Biochemist: The target is a pyridoxamine 5'-phosphate oxidase family protein, with this sequence: MLFHVRRRDREVTDTEELRWVLRSTKYVTVALCMDDTPYLVSLSHGFDEEHNCLYFHCAPEGKKLVYAKANGRVWGQAILDYGVTDECDYAYTSVHFQGTLSIIDDLAEKQHGMEVMVHQLSTKPEAKLAKIKPEKLAMTTMLRIDITCMTGKRHLNPKAIDRPEKS

The starting minibinder is: NEYISEETLERFLALVRKEVGADEEDIEELRETAETAQNPFELAQNLVGLGFLFNDLGELSEEAQRKIRAIMAEMIEEMRRQQQQ

Structural biologist: All structures and binding changes here are computed, and none is confirmed by measurement.

Biochemist: Would N55F, in the binder's third helix, tighten or loosen the grip on the target?

Structural biologist: Neither, the prediction suggests. Asparagine makes no lasting contact with the target here, nor does phenylalanine. The starting design remains our template, the best so far, on which the next design is built.

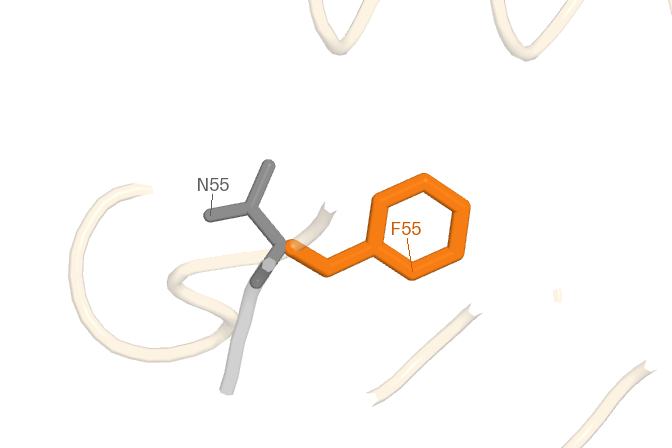
Binder replacement N55F, old side chain gray and new orange, with no target residue near enough to appear in blue. These views use one predicted model apiece and draw its polar contacts as dashes; the description keeps to bonds found in a majority of the models.

Biochemist: Does Q45L, in the same helix, help or hurt?

Structural biologist: It is predicted to hurt, so Q45 stays. The glutamine rests against target T25, K26 and Y27 and hydrogen-bonds to the K26 backbone. Leucine's side chain cannot make that bond, but this design has no reliable pose to confirm the cause.

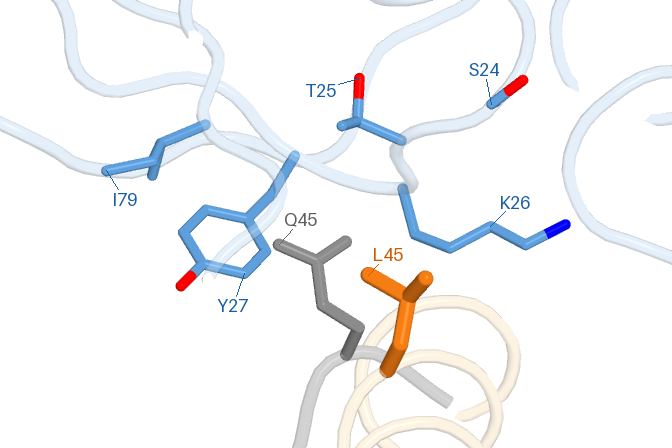
Q45L beside target S24, T25, K26, Y27 and I79.

Biochemist: Does F52S+N55F, both in helix 3, reduce the binder's affinity?

Structural biologist: No, predicted affinity rises greatly, and this becomes the template. F52 only grazes target S44 and H57, whereas S52 hydrogen-bonds to H57 through its own backbone. F55 still has no steady partner. Since N55F alone changes little, the serine probably drives the gain, perhaps because a small side chain lets the backbone approach the target.

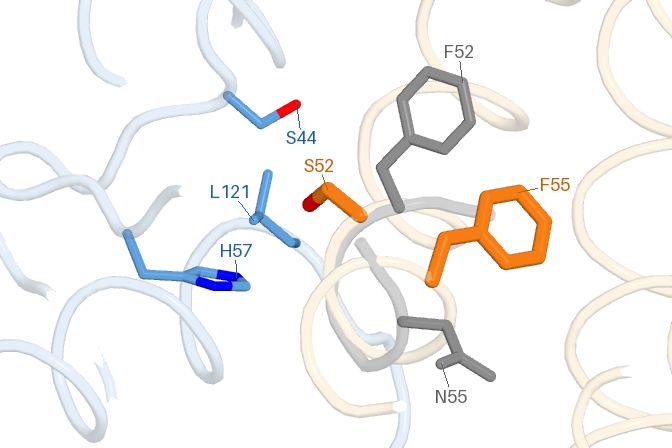
F52S+N55F with target S44, H57 and L121.

Biochemist: Would D56S+L57K, further along that helix, tighten or loosen the grip?

Structural biologist: Neither is expected, so the template stands. Binder D56 brushes target H57, while S56 hydrogen-bonds to it and forms a backbone-to-backbone bond with target A59. Binder position 57 trades a faint contact with target T140 for one with P60. Extra hydrogen bonds need not pay, since polar groups give up water to form them.

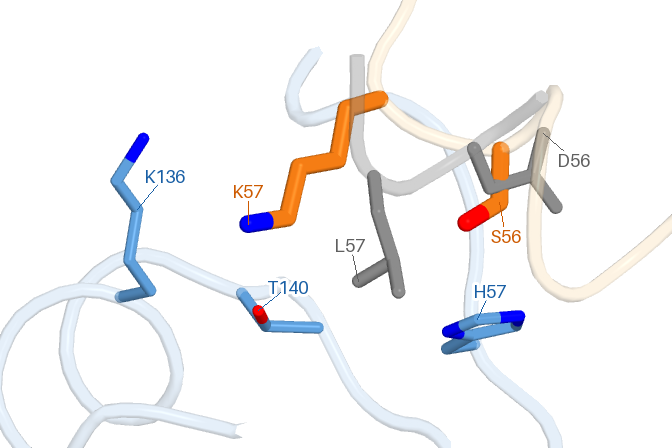
D56S+L57K near target H57, K136 and T140.

Biochemist: Does D26T, in helix 2, help or hurt?

Structural biologist: It hurts badly in the prediction. Binder D26 forms salt bridges with target K128 and K131, while threonine hardly reaches K128. Losing the negative charge between two lysines is the likely cost, and D26 stays.

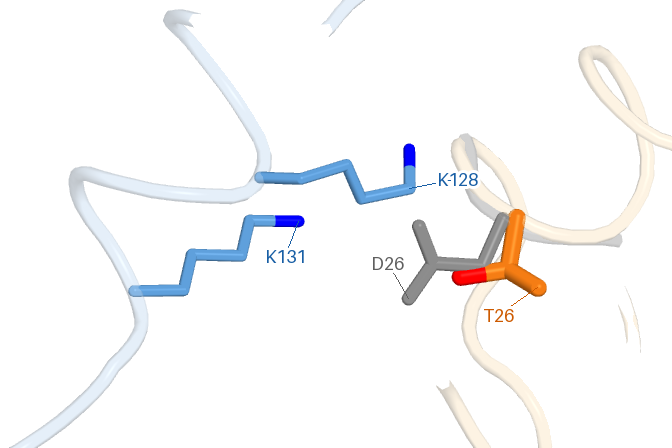
D26T with target K128 and K131.

Biochemist: Does S52N, back in helix 3, reduce affinity?

Structural biologist: Yes, computed affinity falls sharply, so serine stays. Asparagine keeps the backbone hydrogen bond to target H57, and it also touches and hydrogen-bonds to target S44. Those contacts don't explain the loss. With both phenylalanine and asparagine trailing serine, I infer that space here is limited.

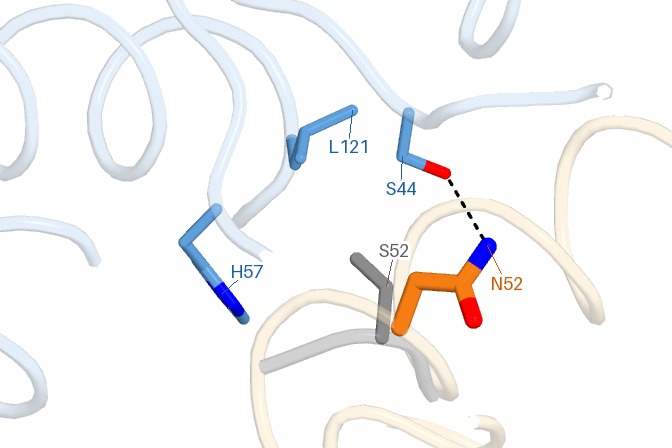
S52N among target S44, H57 and L121.

Biochemist: Would D23E, in the loop before helix 2, tighten or loosen the grip?

Structural biologist: Neither, as modelled, and the template keeps D23. Both acids form a salt bridge with target K131, so the extra length seems unimportant.

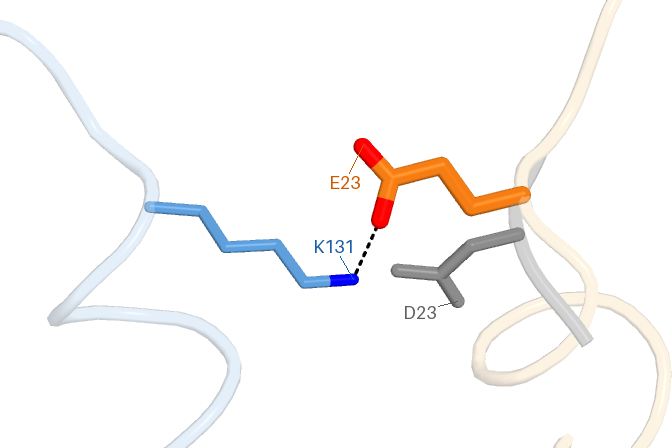
D23E beside target K131.

Biochemist: Does A44R, in helix 3, help or hurt?

Structural biologist: It is predicted to help, and R44 joins the template. Alanine scarcely reaches Y27, on a target strand, whereas arginine lies against it. A long side chain with a flat, charged tip suits an aromatic ring, which may explain the gain, even though binder E25 loses its salt bridge to target K131.

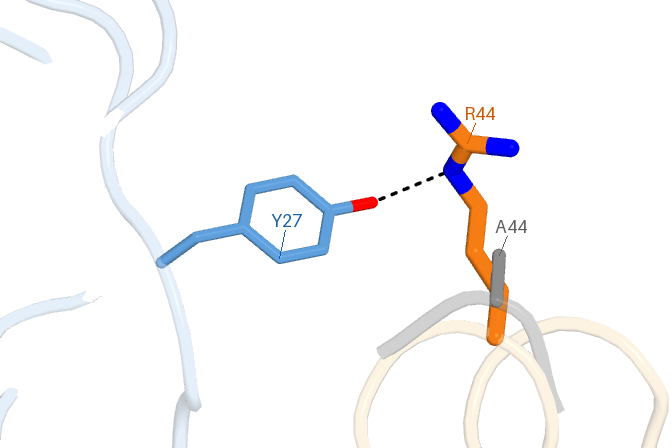
A44R next to target Y27.

Biochemist: Does F41I+Q45D, in that same stretch, reduce affinity?

Structural biologist: No, predicted affinity stays about level, and neither replacement is kept. F41 lies against target I79, L80 and D81, but isoleucine retains only D81. D45 touches only target K26, without glutamine's hydrogen bond. Binder R44 and V48 lose target Y27, while binder L53 gains target M117. The contacts don't explain why so much lost packing costs so little, and the two replacements' effects can't be separated.

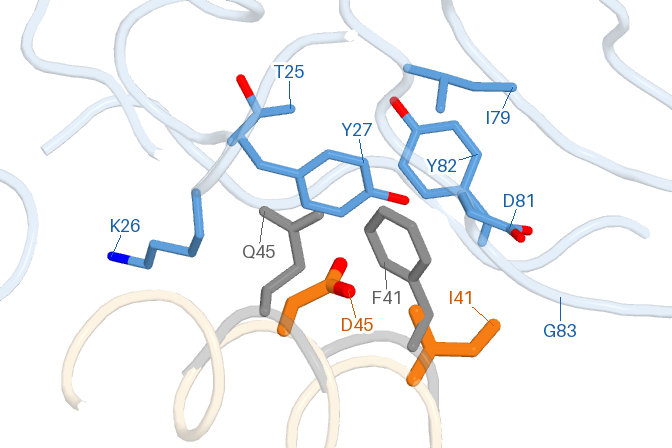
F41I+Q45D with target T25, K26, Y27, I79 and D81 among the surrounding residues.

Biochemist: Would E25W+Q38V, in helix 2 and the following loop, tighten or loosen the grip?

Structural biologist: Loosen it greatly, by the prediction, so both are dropped. Binder E25 skims target K124, A127 and K131, and binder Q38 has no stable contact. The new design cannot be placed on the target with confidence. Swapping an acid for a bulky ring near lysines may be unfavorable, but either replacement could be responsible.

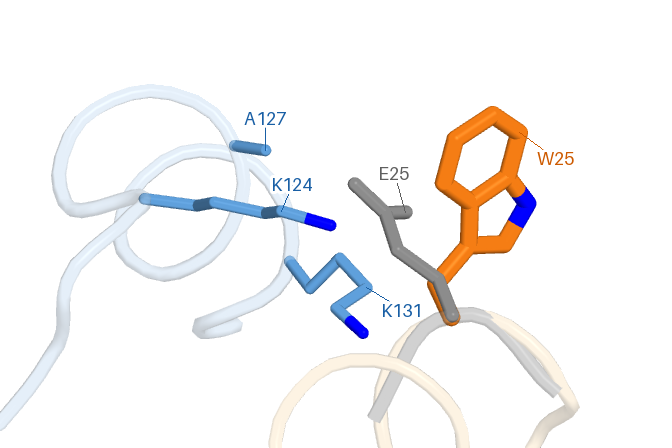
E25W laid onto the template's pose, near target K124, A127 and K131.

Biochemist: Does L53V, in helix 3, help or hurt?

Structural biologist: It hurts predicted binding, so L53 stays. Leucine nestles against V118 and L121 on a target helix. Valine keeps L121 and touches target K128 but loses V118, and the return of binder E25's salt bridge to target K131 doesn't compensate. Valine is probably too short for this hydrophobic patch.

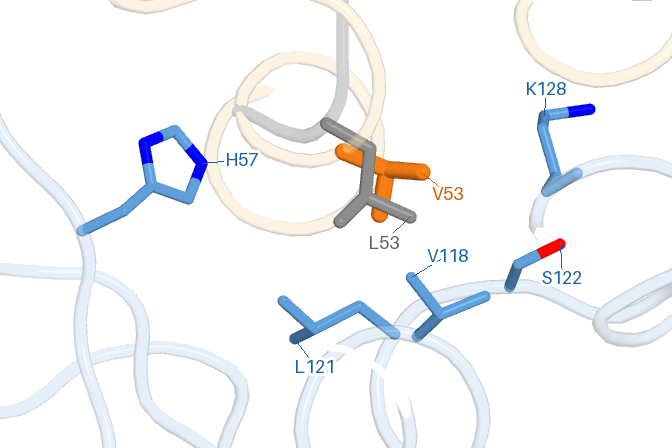
L53V amid target H57, V118, L121, S122 and K128.

Biochemist: Does E32P, in helix 2, reduce affinity?

Structural biologist: Yes, it is expected to, and E32 is retained. The glutamate forms a salt bridge with target K124, while proline makes no steady contact. Binder E29 also loses its packing against target S122, though binder E25 regains target K131. Both the lost charge and proline's tendency to disrupt helices could contribute.

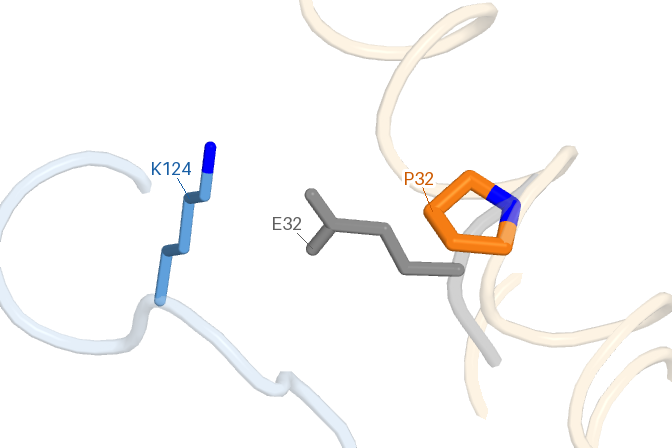
E32P near target K124.

Biochemist: Would D26L, also in helix 2, tighten or loosen the grip?

Structural biologist: The modelled grip is far looser, so D26 stays. The salt bridges to target K128 and K131 vanish, and leucine finds no lasting partner. Binder E25 picks up K131 without rescuing the design. Polar threonine and hydrophobic leucine both fare poorly, which points to a need for the charge.

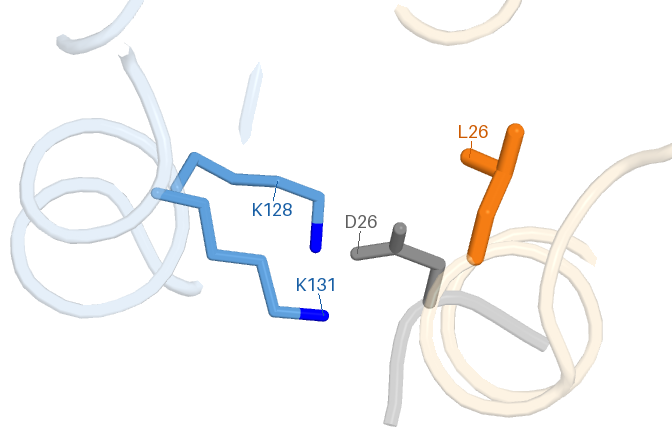
D26L with target K128 and K131.

Biochemist: Does D56L, in helix 3, help or hurt?

Structural biologist: It helps in the prediction, and L56 enters the template. D56 has no steady contact by this stage, whereas leucine settles against target M114 and I132. Neighboring binder F55 now packs against target H57 and K136, and its backbone hydrogen-bonds to K136. Leucine probably covers a hydrophobic patch that aspartate and serine cannot use.

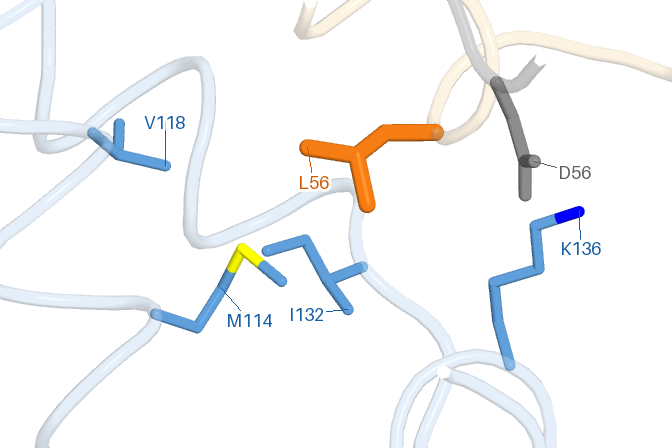
D56L, with the old binder laid onto the new pose, near target M114, V118, I132 and K136.

Biochemist: Does Q45I, earlier in that helix, reduce affinity?

Structural biologist: Yes, predicted affinity drops steeply, so Q45 stays. Isoleucine keeps target Y27 but loses T25 and K26, including the backbone hydrogen bond. The binder also shifts: its F41 leaves target L80 and D81, and its R44 leaves Y27. Binder S52 gains a hydrogen bond to target H57 and binder L56 reaches target T140, without offsetting the loss. Since leucine also hurts here and aspartate is tolerated alongside F41I, this position seems to prefer a polar side chain.

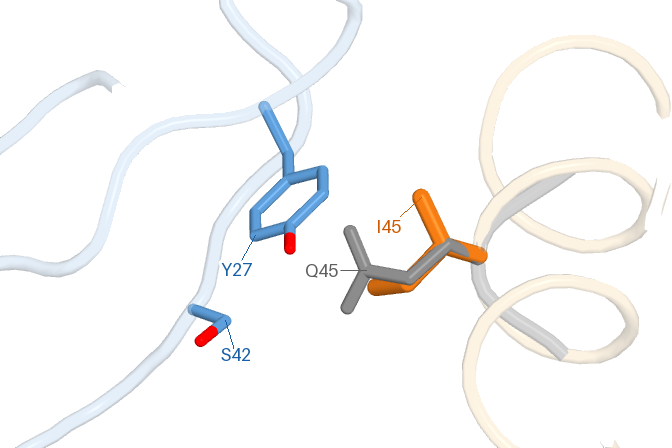
Q45I, with the old binder laid onto the new pose, beside target Y27 and S42.

Biochemist: Which design ranks best overall?

Structural biologist: The one carrying A44R+F52S+N55F+D56L. It is predicted to bind far better than the start, and its interface is modelled with confidence. Its sequence is: NEYISEETLERFLALVRKEVGADEEDIEELRETAETAQNPFELRQNLVGLGSLFFLLGELSEEAQRKIRAIMAEMIEEMRRQQQQ

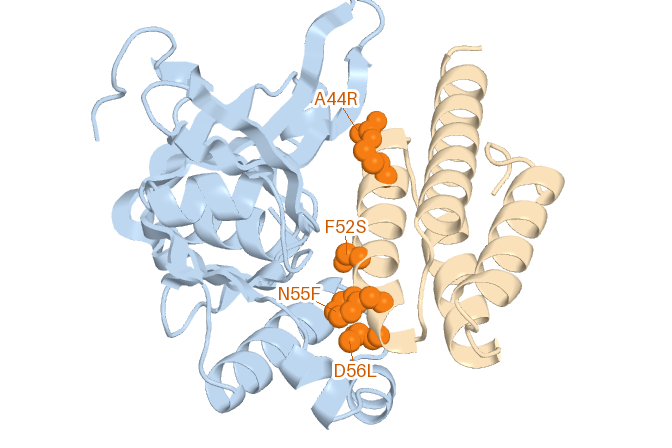
The whole final complex, target pale blue and binder pale orange, with the side chains of A44R+F52S+N55F+D56L as orange spheres.

Biochemist: So what does this target want from a binder?

Structural biologist: Around helix 2, the predictions favor acids facing the target's lysines. The clearest case is binder D26, bridging target K128 and K131. Binder position 23 accepts either acid, and glutamate beats proline at 32. Binder E29 bonds to target S122, T123 and K128, though no replacement tests it.

Along helix 3, they favor leucine at binder position 53 for target V118 and L121, leucine at 56 for target M114 and I132, and arginine at 44 for target Y27. Among these, the binder does best with a small serine at 52, beside target H57, and a polar residue such as glutamine at 45, beside the target's K26 backbone. Binder F41 and F55 add packing, but neither is shown to be essential.

The predictions argue against removing the charge at binder position 26, enlarging 52, shortening 53, making 45 hydrophobic, putting proline at 32, or combining E25W with Q38V. They favor side chains whose size and chemistry suit their patch of the target, and added contacts alone do not assure a gain.